# A Nanobody Against a DUF559 Protein, One Substitution at a Time

## The target and its site

The target is a DUF559 domain-containing protein from Sphingomonadales; the chain shown may be only one domain of it.

Target sequence: MPRDLSKARELRDNLSLPEGLLWRLLKGSPDGVHFRSQHPIGDYVLDFYCAKAKVAFEIDGIAHDMGDRPERDAARDAWLKGLGIEVVRIPATDVLKSPEDVAESIVRYCKR

The binder is a nanobody, numbered sequentially along its chain.

Starting binder: EVQLVESGGGLVQAGGSLRLSCVASGIDVEDYYIAWYRQPPGNERDWVATIGGGKTEYADSVKGRFTVSRDNAKNTLYLQMNSLEPEDTATYYCWDYDSRIWGQGTLVTVSS

Folding the sequences together gives this model.
């Protein structure tokens, strides 16, 4: 079924390209699993967050500006773990190749 | 009905340039996520680039050499391919993520 075209346009200013592709599939609460995009928490913004499962899904960019990423990621992950939040990282290329497969896997992970 | 028609393929010497076109009907290229893929002879299709949401992403193997652009008035995507290498030899396809429609492809052959 065609996606909401105006929604795709609305998201382009706020989301990276793989994030936009994935959000189109997650925003409708697939299988009753609700996600938040660009979820602010503490000093951080999570790409996608499922509050019921307490899992954040972070889209790893395609080999772009990655200079200080390991240090930043470690501090954020430790802080989130203290709140009981798990971080799952997804390669952007997996989303670009098949956003439907990624969305299905994310939903299944949250229902475990 | 969504249709995508690729053109502009041909034979080119290594180091050369070529511009491919993908003319769309049934969708507006400015509102959709559309990818370029390529299938080298005897191999699986490989993701090349995606445009959508005002952003473009490229596979590492083509980054810096290939550029995606669009002409919304002509409802056409372009793939500008520079510094071509024999490894770029493939049939090139455009792909619409929503309708999941492939074009018929256009063959690019890069000779050494």
């Amino acid at each position: 079924m065609p996606r909401d075209l105006s929604k795709a346009r609305e998201l382009r200013d706020n989301l990276s390209l793989p994030e936009g592709l994935l959000w189109r599939l997650l925003k409708g609460s697939p299988d009753g699993v609700h996600f938040r995009s660009q979820h602010p928490i503490g000093d951080y913004v999570l790409d996608f967050y499922c509050a019921k499962a307490k899992v954040a899904f972070e889209i790893d960019g395609i080999a772009h500006d990655m200079g200080d990423r390991p240090e930043r990621d470690a501090a954020r992950d430790a802080w989130l773990k203290g709140l009981g939040i798990e971080v799952v990282r997804i390669p952007a290329t997996d989303v670009l190749k098949s956003p439907e497969d990624v969305a299905e896997s994310i939903v299944r992970y949250c229902k475990r | 009905e969504v249709q995508l028609v690729e053109s502009g393929g041909g034979l080119v010497q290594a180091g050369g340039s070529l511009r491919l076109s993908c003319v769309a009907s049934g969708i507006d290229v400015e509102d959709y996520y559309i990818a370029w893929y390529r299938q080298p002879p005897g191999n699986e299709r490989d993701w090349v680039a995606t445009i959508g949401g005002g952003k473009t992403e490229y596979a590492d193997s083509v980054k810096g050499r290939f550029t995606v652009s669009r002409d919304n008035a002509k409802n056409t995507l372009y793939l500008q391919m520079n510094s071509l290498e024999p490894e770029d030899t493939a049939t090139y396809y455009c792909w619409d993520y929503d309708s999941r429609i492939w074009g018929q492809g256009t063959l690019v052959t890069v000779s050494s």

The site combines the target's N-terminal stretch, rich in basic residues such as R3, K7 and R9, with a leucine-lined helix from L17 to L25 and a short segment from L96 to E100. In the starting design, the binder's E30 and D31 form salt bridges with the target's R9, and its D98 does so with R24. The binder's R100 pairs with the target's E100. Between these charges lies a greasier middle: the binder's Y33, T50, E57 and Y97 all lie against L17, L21 or both.

All structures here are computed, and so is every verdict on whether a substitution strengthens, weakens or preserves binding; nothing was measured. Each trial is compared with the incumbent, the best design so far.

## CDR2 and CDR3 over the leucine helix

Trial 1 makes the substitution T56S in CDR2. Predicted affinity for the T56S variant stays about the same, and the incumbent is kept. T56 only grazes the target's L17, and S56 does no more. Serine is threonine without a methyl group, so a small change at a marginal contact plausibly costs little.

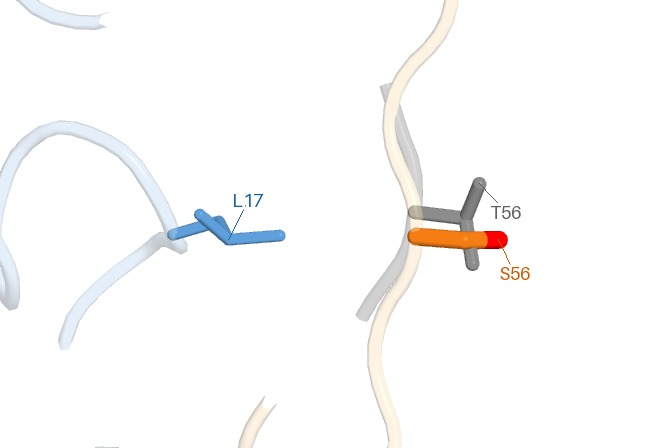
T56S beside the target's L17, with the old side chain in gray, the new one in orange and the target in blue. Dashes in these pictures mark polar contacts in a single prediction; the text goes by what most predictions agree on, which may be fewer bonds.

Trial 2 joins E57N in CDR2 to Y97W in CDR3. From what the model says, E57N/Y97W likely diminishes binding, by a large margin, so the incumbent stays. E57 had lain against the target's L17, while Y97 touched L21 and P99 and hydrogen-bonded to the backbone of L96. Neither new side chain settles into a reliable position, and the pair alone cannot show which one does the harm.

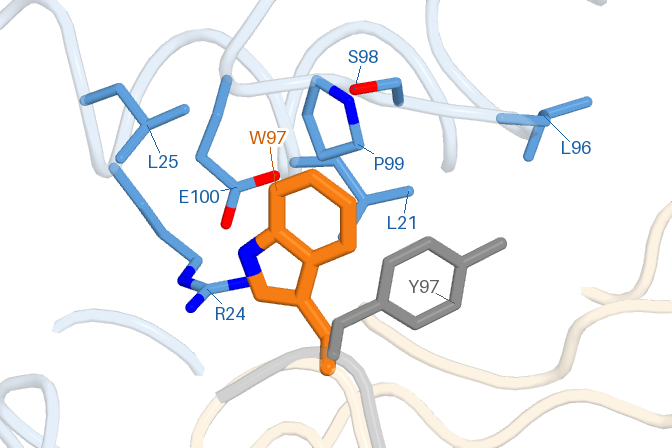
Y97W laid onto the earlier design's pose, among the target's L21, R24, L25, L96, S98, P99 and E100.

Trial 3 tests Y97W by itself. The Y97W variant is predicted to show far weaker binding than the incumbent, which again remains. This isolates the tryptophan: it is enough for a large predicted loss without E57N, whose own effect stays unknown. The model finds no dependable placement for W97, perhaps because its larger ring system fits poorly where tyrosine sat.

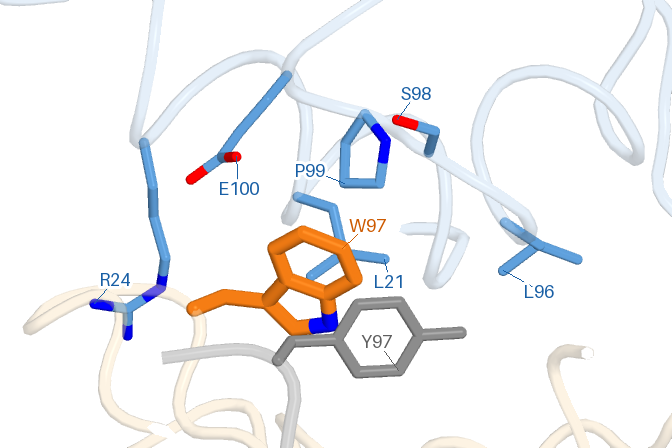
Y97W on its own, near the target's L21, R24, L96, S98, P99 and E100.

## CDR1 and its neighbors beside the basic N-terminus

Trial 4 pairs D28Q in CDR1 with T56S in CDR2. With D28Q/T56S, the binder likely ranks above the incumbent, and it becomes the new one. The contacts don't explain the gain: neither D28 nor Q28 holds a steady contact, and S56 merely brushes L17, as T56 did. Since T56S alone was predicted to be neutral, D28Q probably matters here, but it is not tested alone.

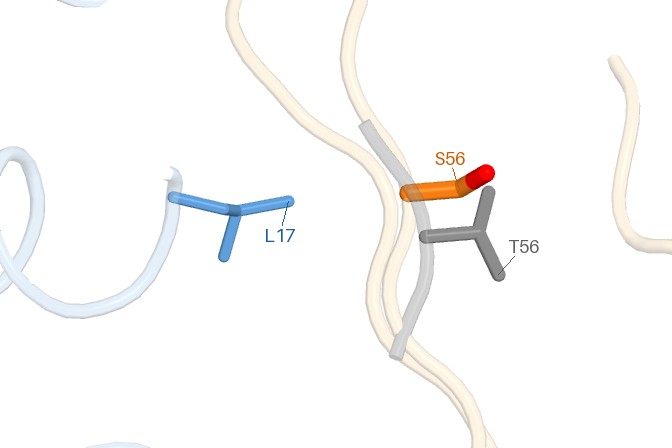
T56S as it appears in the double variant, beside the target's L17.

Trial 5 combines D31V in CDR1 with Y58N in CDR2. Predicted affinity for the D31V/Y58N variant goes down, and the incumbent holds. D31 had touched the target's L5 and formed a salt bridge with R9; V31 keeps the first contact but, being uncharged, cannot keep the second. Y58 gives up a faint contact with I62, and the unchanged E57 loses its hold on L17. The two substitutions' shares cannot be separated here.

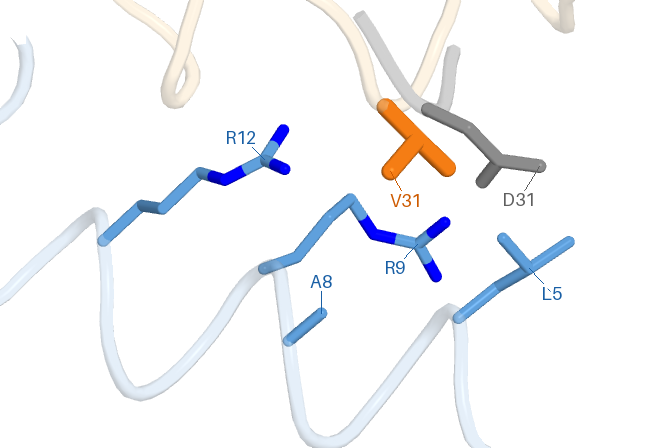
D31V near the target's L5, A8, R9 and R12.

Trial 6 makes the substitution V29L in CDR1. From what the model says, V29L likely has almost no effect on binding, and the incumbent continues. Neither side chain has a steady contact with the target. Exchanging one nonpolar residue for a slightly larger one, away from the interface, gives little reason to expect a change.

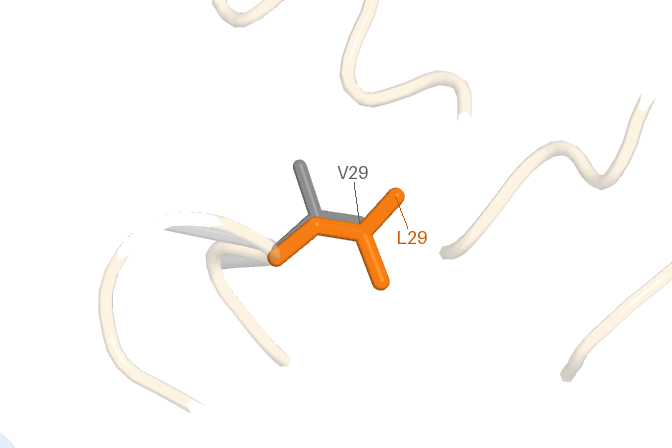
V29L in CDR1, where no target residue is close enough to be drawn.

Trial 7 turns to CDR3 with S99P. The S99P variant is predicted to show weaker binding than the incumbent, so it is not carried forward. S99 only skims the target's R3, which makes the lost contact a thin explanation. The binder's new P99 has no reliably modelled position; proline's rigidity may suit this loop badly, though that is only an inference.

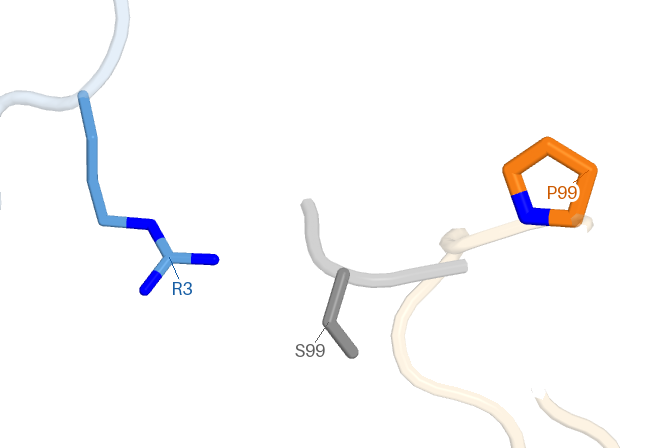
S99P laid onto the earlier design's pose, close to the target's R3.

Trial 8 makes the substitution Y32Q in CDR1. With Y32Q, the binder likely ranks alongside the incumbent, which is retained. Y32 had rested against the target's R3, and Q32 finds no steady partner. The binder also shifts on the target, and its K55 gains a contact with S16. That gain may offset the lost aromatic contact.

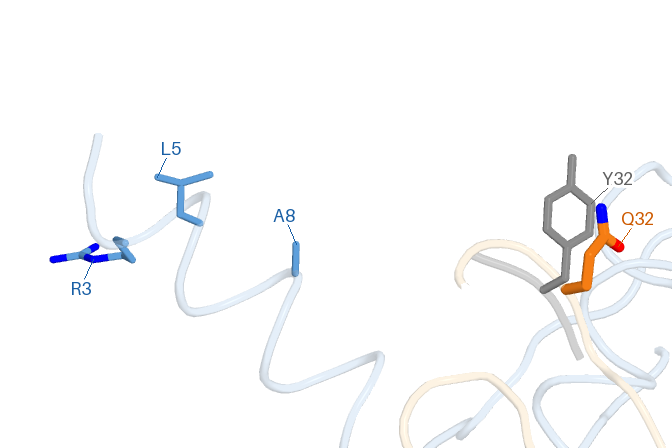
Y32Q near the target's R3, L5 and A8.

Trial 9 returns to D31V, now without Y58N. Predicted affinity for the D31V variant goes down, and the incumbent stays in place. The aspartate's salt bridge with the target's R9 disappears, as does its contact with L5. D31V is therefore sufficient for a predicted loss by itself, consistent with a basic patch that favors a negative charge here. Whether Y58N added to the earlier loss remains open.

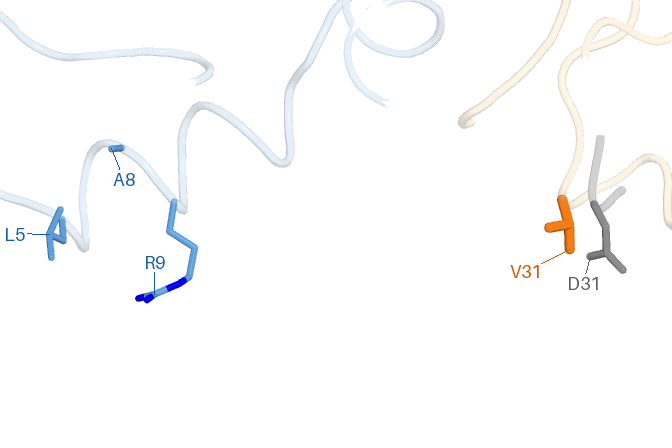
D31V as a single substitution, near the target's L5, A8 and R9.

## CDR2 and CDR3 between R24 and L96

Trial 10 makes the substitution D98H in CDR3. From what the model says, D98H likely diminishes binding, and severely, leaving the incumbent unchanged. D98 had formed salt bridges with the target's R3 and R24, whereas H98 has no dependable placement. Histidine is bulkier and can carry a positive charge, a plausible mismatch beside two arginines.

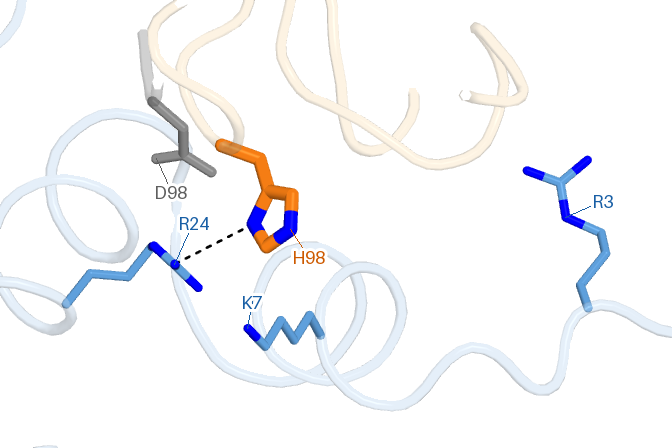
D98H among the target's R3, K7 and R24.

Trial 11 makes the substitution G54N in CDR2. The G54N variant is predicted to show stronger binding than the incumbent, and it takes over that role. Neither G54 nor N54 makes a steady contact with the target, so the contacts leave the improvement unexplained.

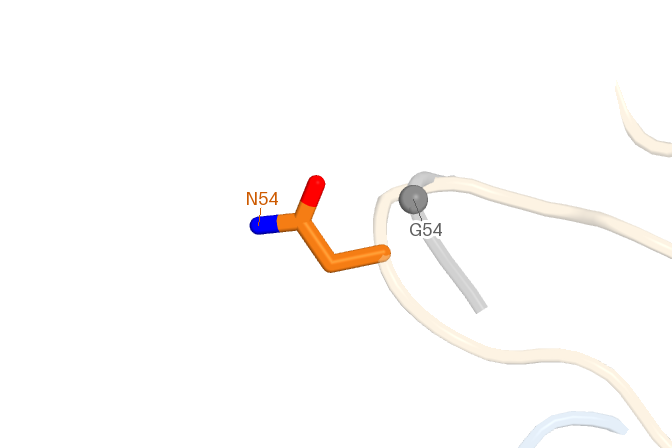
G54N in CDR2, with no target residue close enough to be drawn.

Trial 12 joins K55R to S56G, neighbors in CDR2. With K55R/S56G, the binder likely ranks far below the incumbent, which is kept. Yet the listed contacts look the same: R55, like K55, hydrogen-bonds to the backbone of the target's L15 and lies against L17, and G56 grazes L17 just as S56 did. The contacts don't account for the drop, and the pair doesn't reveal which substitution is responsible.

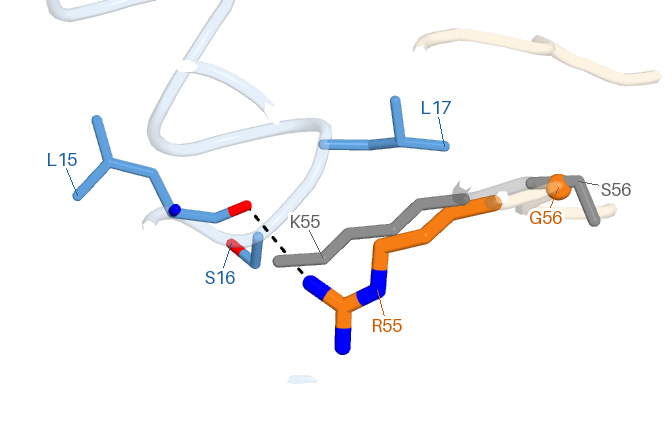
K55R/S56G with the old binder laid onto the new pose, near the target's L15, S16 and L17.

Trial 13 makes the substitution T50N in CDR2. Predicted affinity for the T50N variant goes down steeply, so the incumbent survives. T50 sits against the target's L17 and L96, and N50 has no trustworthy position there. A likely reason is polarity: asparagine's amide is a poorer match for two leucines than threonine, which has a methyl group to offer.

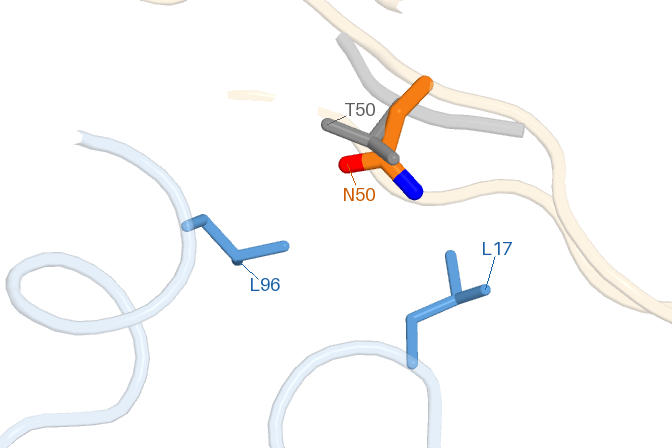
T50N laid onto the earlier design's pose, between the target's L17 and L96.

Trial 14 revisits CDR3 with D98N. From what the model says, D98N likely has little or no effect on binding, and the incumbent remains. The salt bridge between D98 and the target's R24 is reduced to a light touch from N98. Asparagine is nearly the same size as aspartate but uncharged, so the negative charge seems dispensable here, at least in this design.

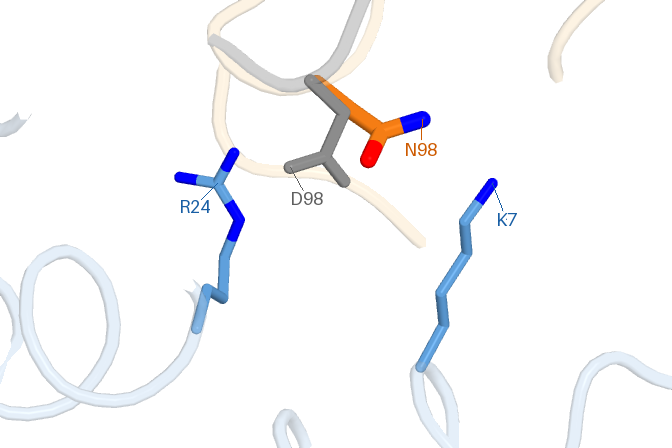
D98N with the old binder laid onto the new pose, near the target's K7 and R24.

Trial 15 combines Y97V and D98Y in CDR3. The Y97V/D98Y variant is predicted to show weaker binding than the incumbent, which stands. V97 touches the target's L21 and L25 but loses Y97's contact with P99 and its hydrogen bond to the backbone of L96. Y98 lies against R24 in place of a salt bridge. The binder shifts, W95 gains P99 and E100, and T50 loses L96. Neither substitution can be singled out for the loss.

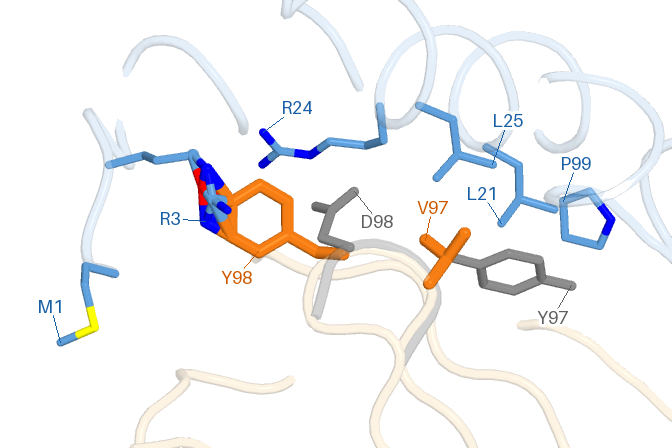
Y97V/D98Y with the old binder laid onto the new pose, among the target's M1, R3, L21, R24, L25 and P99.

Trial 16 makes the substitution Y97L in CDR3. With Y97L, the binder likely ranks far above the incumbent and replaces it. L97 gives up the hydrogen bond to the backbone of L96 but keeps L21 and P99 and adds R24 and L25. Elsewhere T50 loses L96, while Q28 now reaches M1 and R3. A compact, nonpolar side chain plausibly suits this leucine-rich surface better than tyrosine.

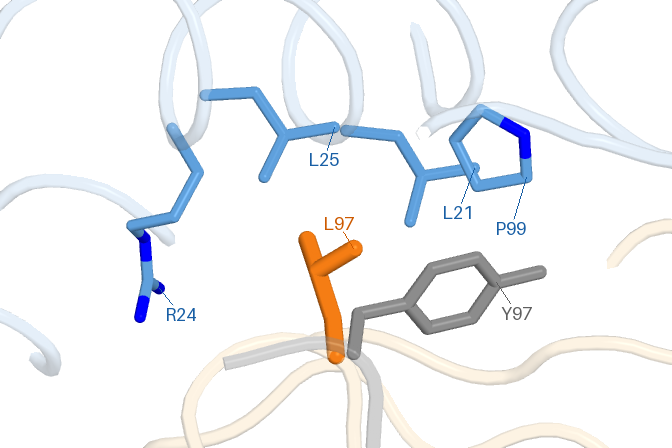
Y97L with the old binder laid onto the new pose, near the target's L21, R24, L25 and P99.

## The complete binder

The last incumbent is the best design overall, predicted to bind far more strongly than the start. It carries D28Q, G54N, T56S and Y97L.

Final binder: EVQLVESGGGLVQAGGSLRLSCVASGIQVEDYYIAWYRQPPGNERDWVATIGGNKSEYADSVKGRFTVSRDNAKNTLYLQMNSLEPEDTATYYCWDLDSRIWGQGTLVTVSS

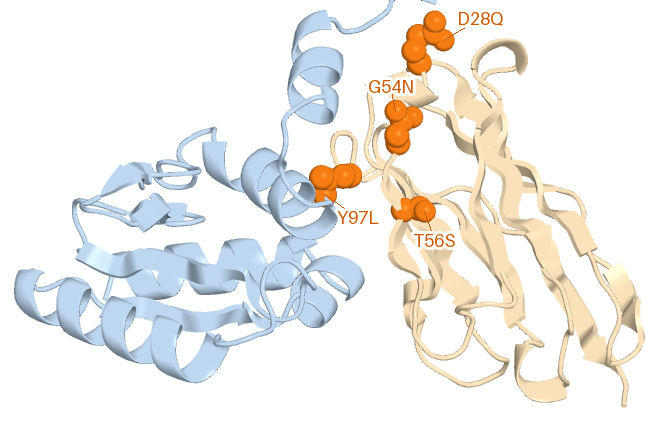
The whole final complex, with the target in pale blue, the binder in pale orange and the side chains that differ from the start as orange spheres.

## What this target wants from a binder

The predictions favor a nonpolar center with charges around it. Position 97 is the most sensitive place tested: leucine is strongly favored over tyrosine, and tryptophan is strongly disfavored. Valine fared poorly only alongside D98Y, so its own merit is uncertain. Position 50, facing L17 in the final model, favors threonine over asparagine.

Around that center, the target's basic residues favor acids on the binder. D31 is worth keeping, since valine is predicted to weaken binding; in the final model it pairs with R3. At position 98, aspartate and asparagine look equivalent, though histidine is best avoided. The final model also pairs E30 with R3 and R100 with the target's E100, but neither position was varied.

Some preferences lack a visible cause. Asparagine at 54 is favored without a steady contact, and glutamine at 28 looks helpful, though it arrived with T56S. Serine and threonine appear interchangeable at 56. K55R/S56G is best avoided as a pair, as is proline at 99. Positions 29 and 32 tolerated the single changes tried, so they appear to offer more freedom than the center.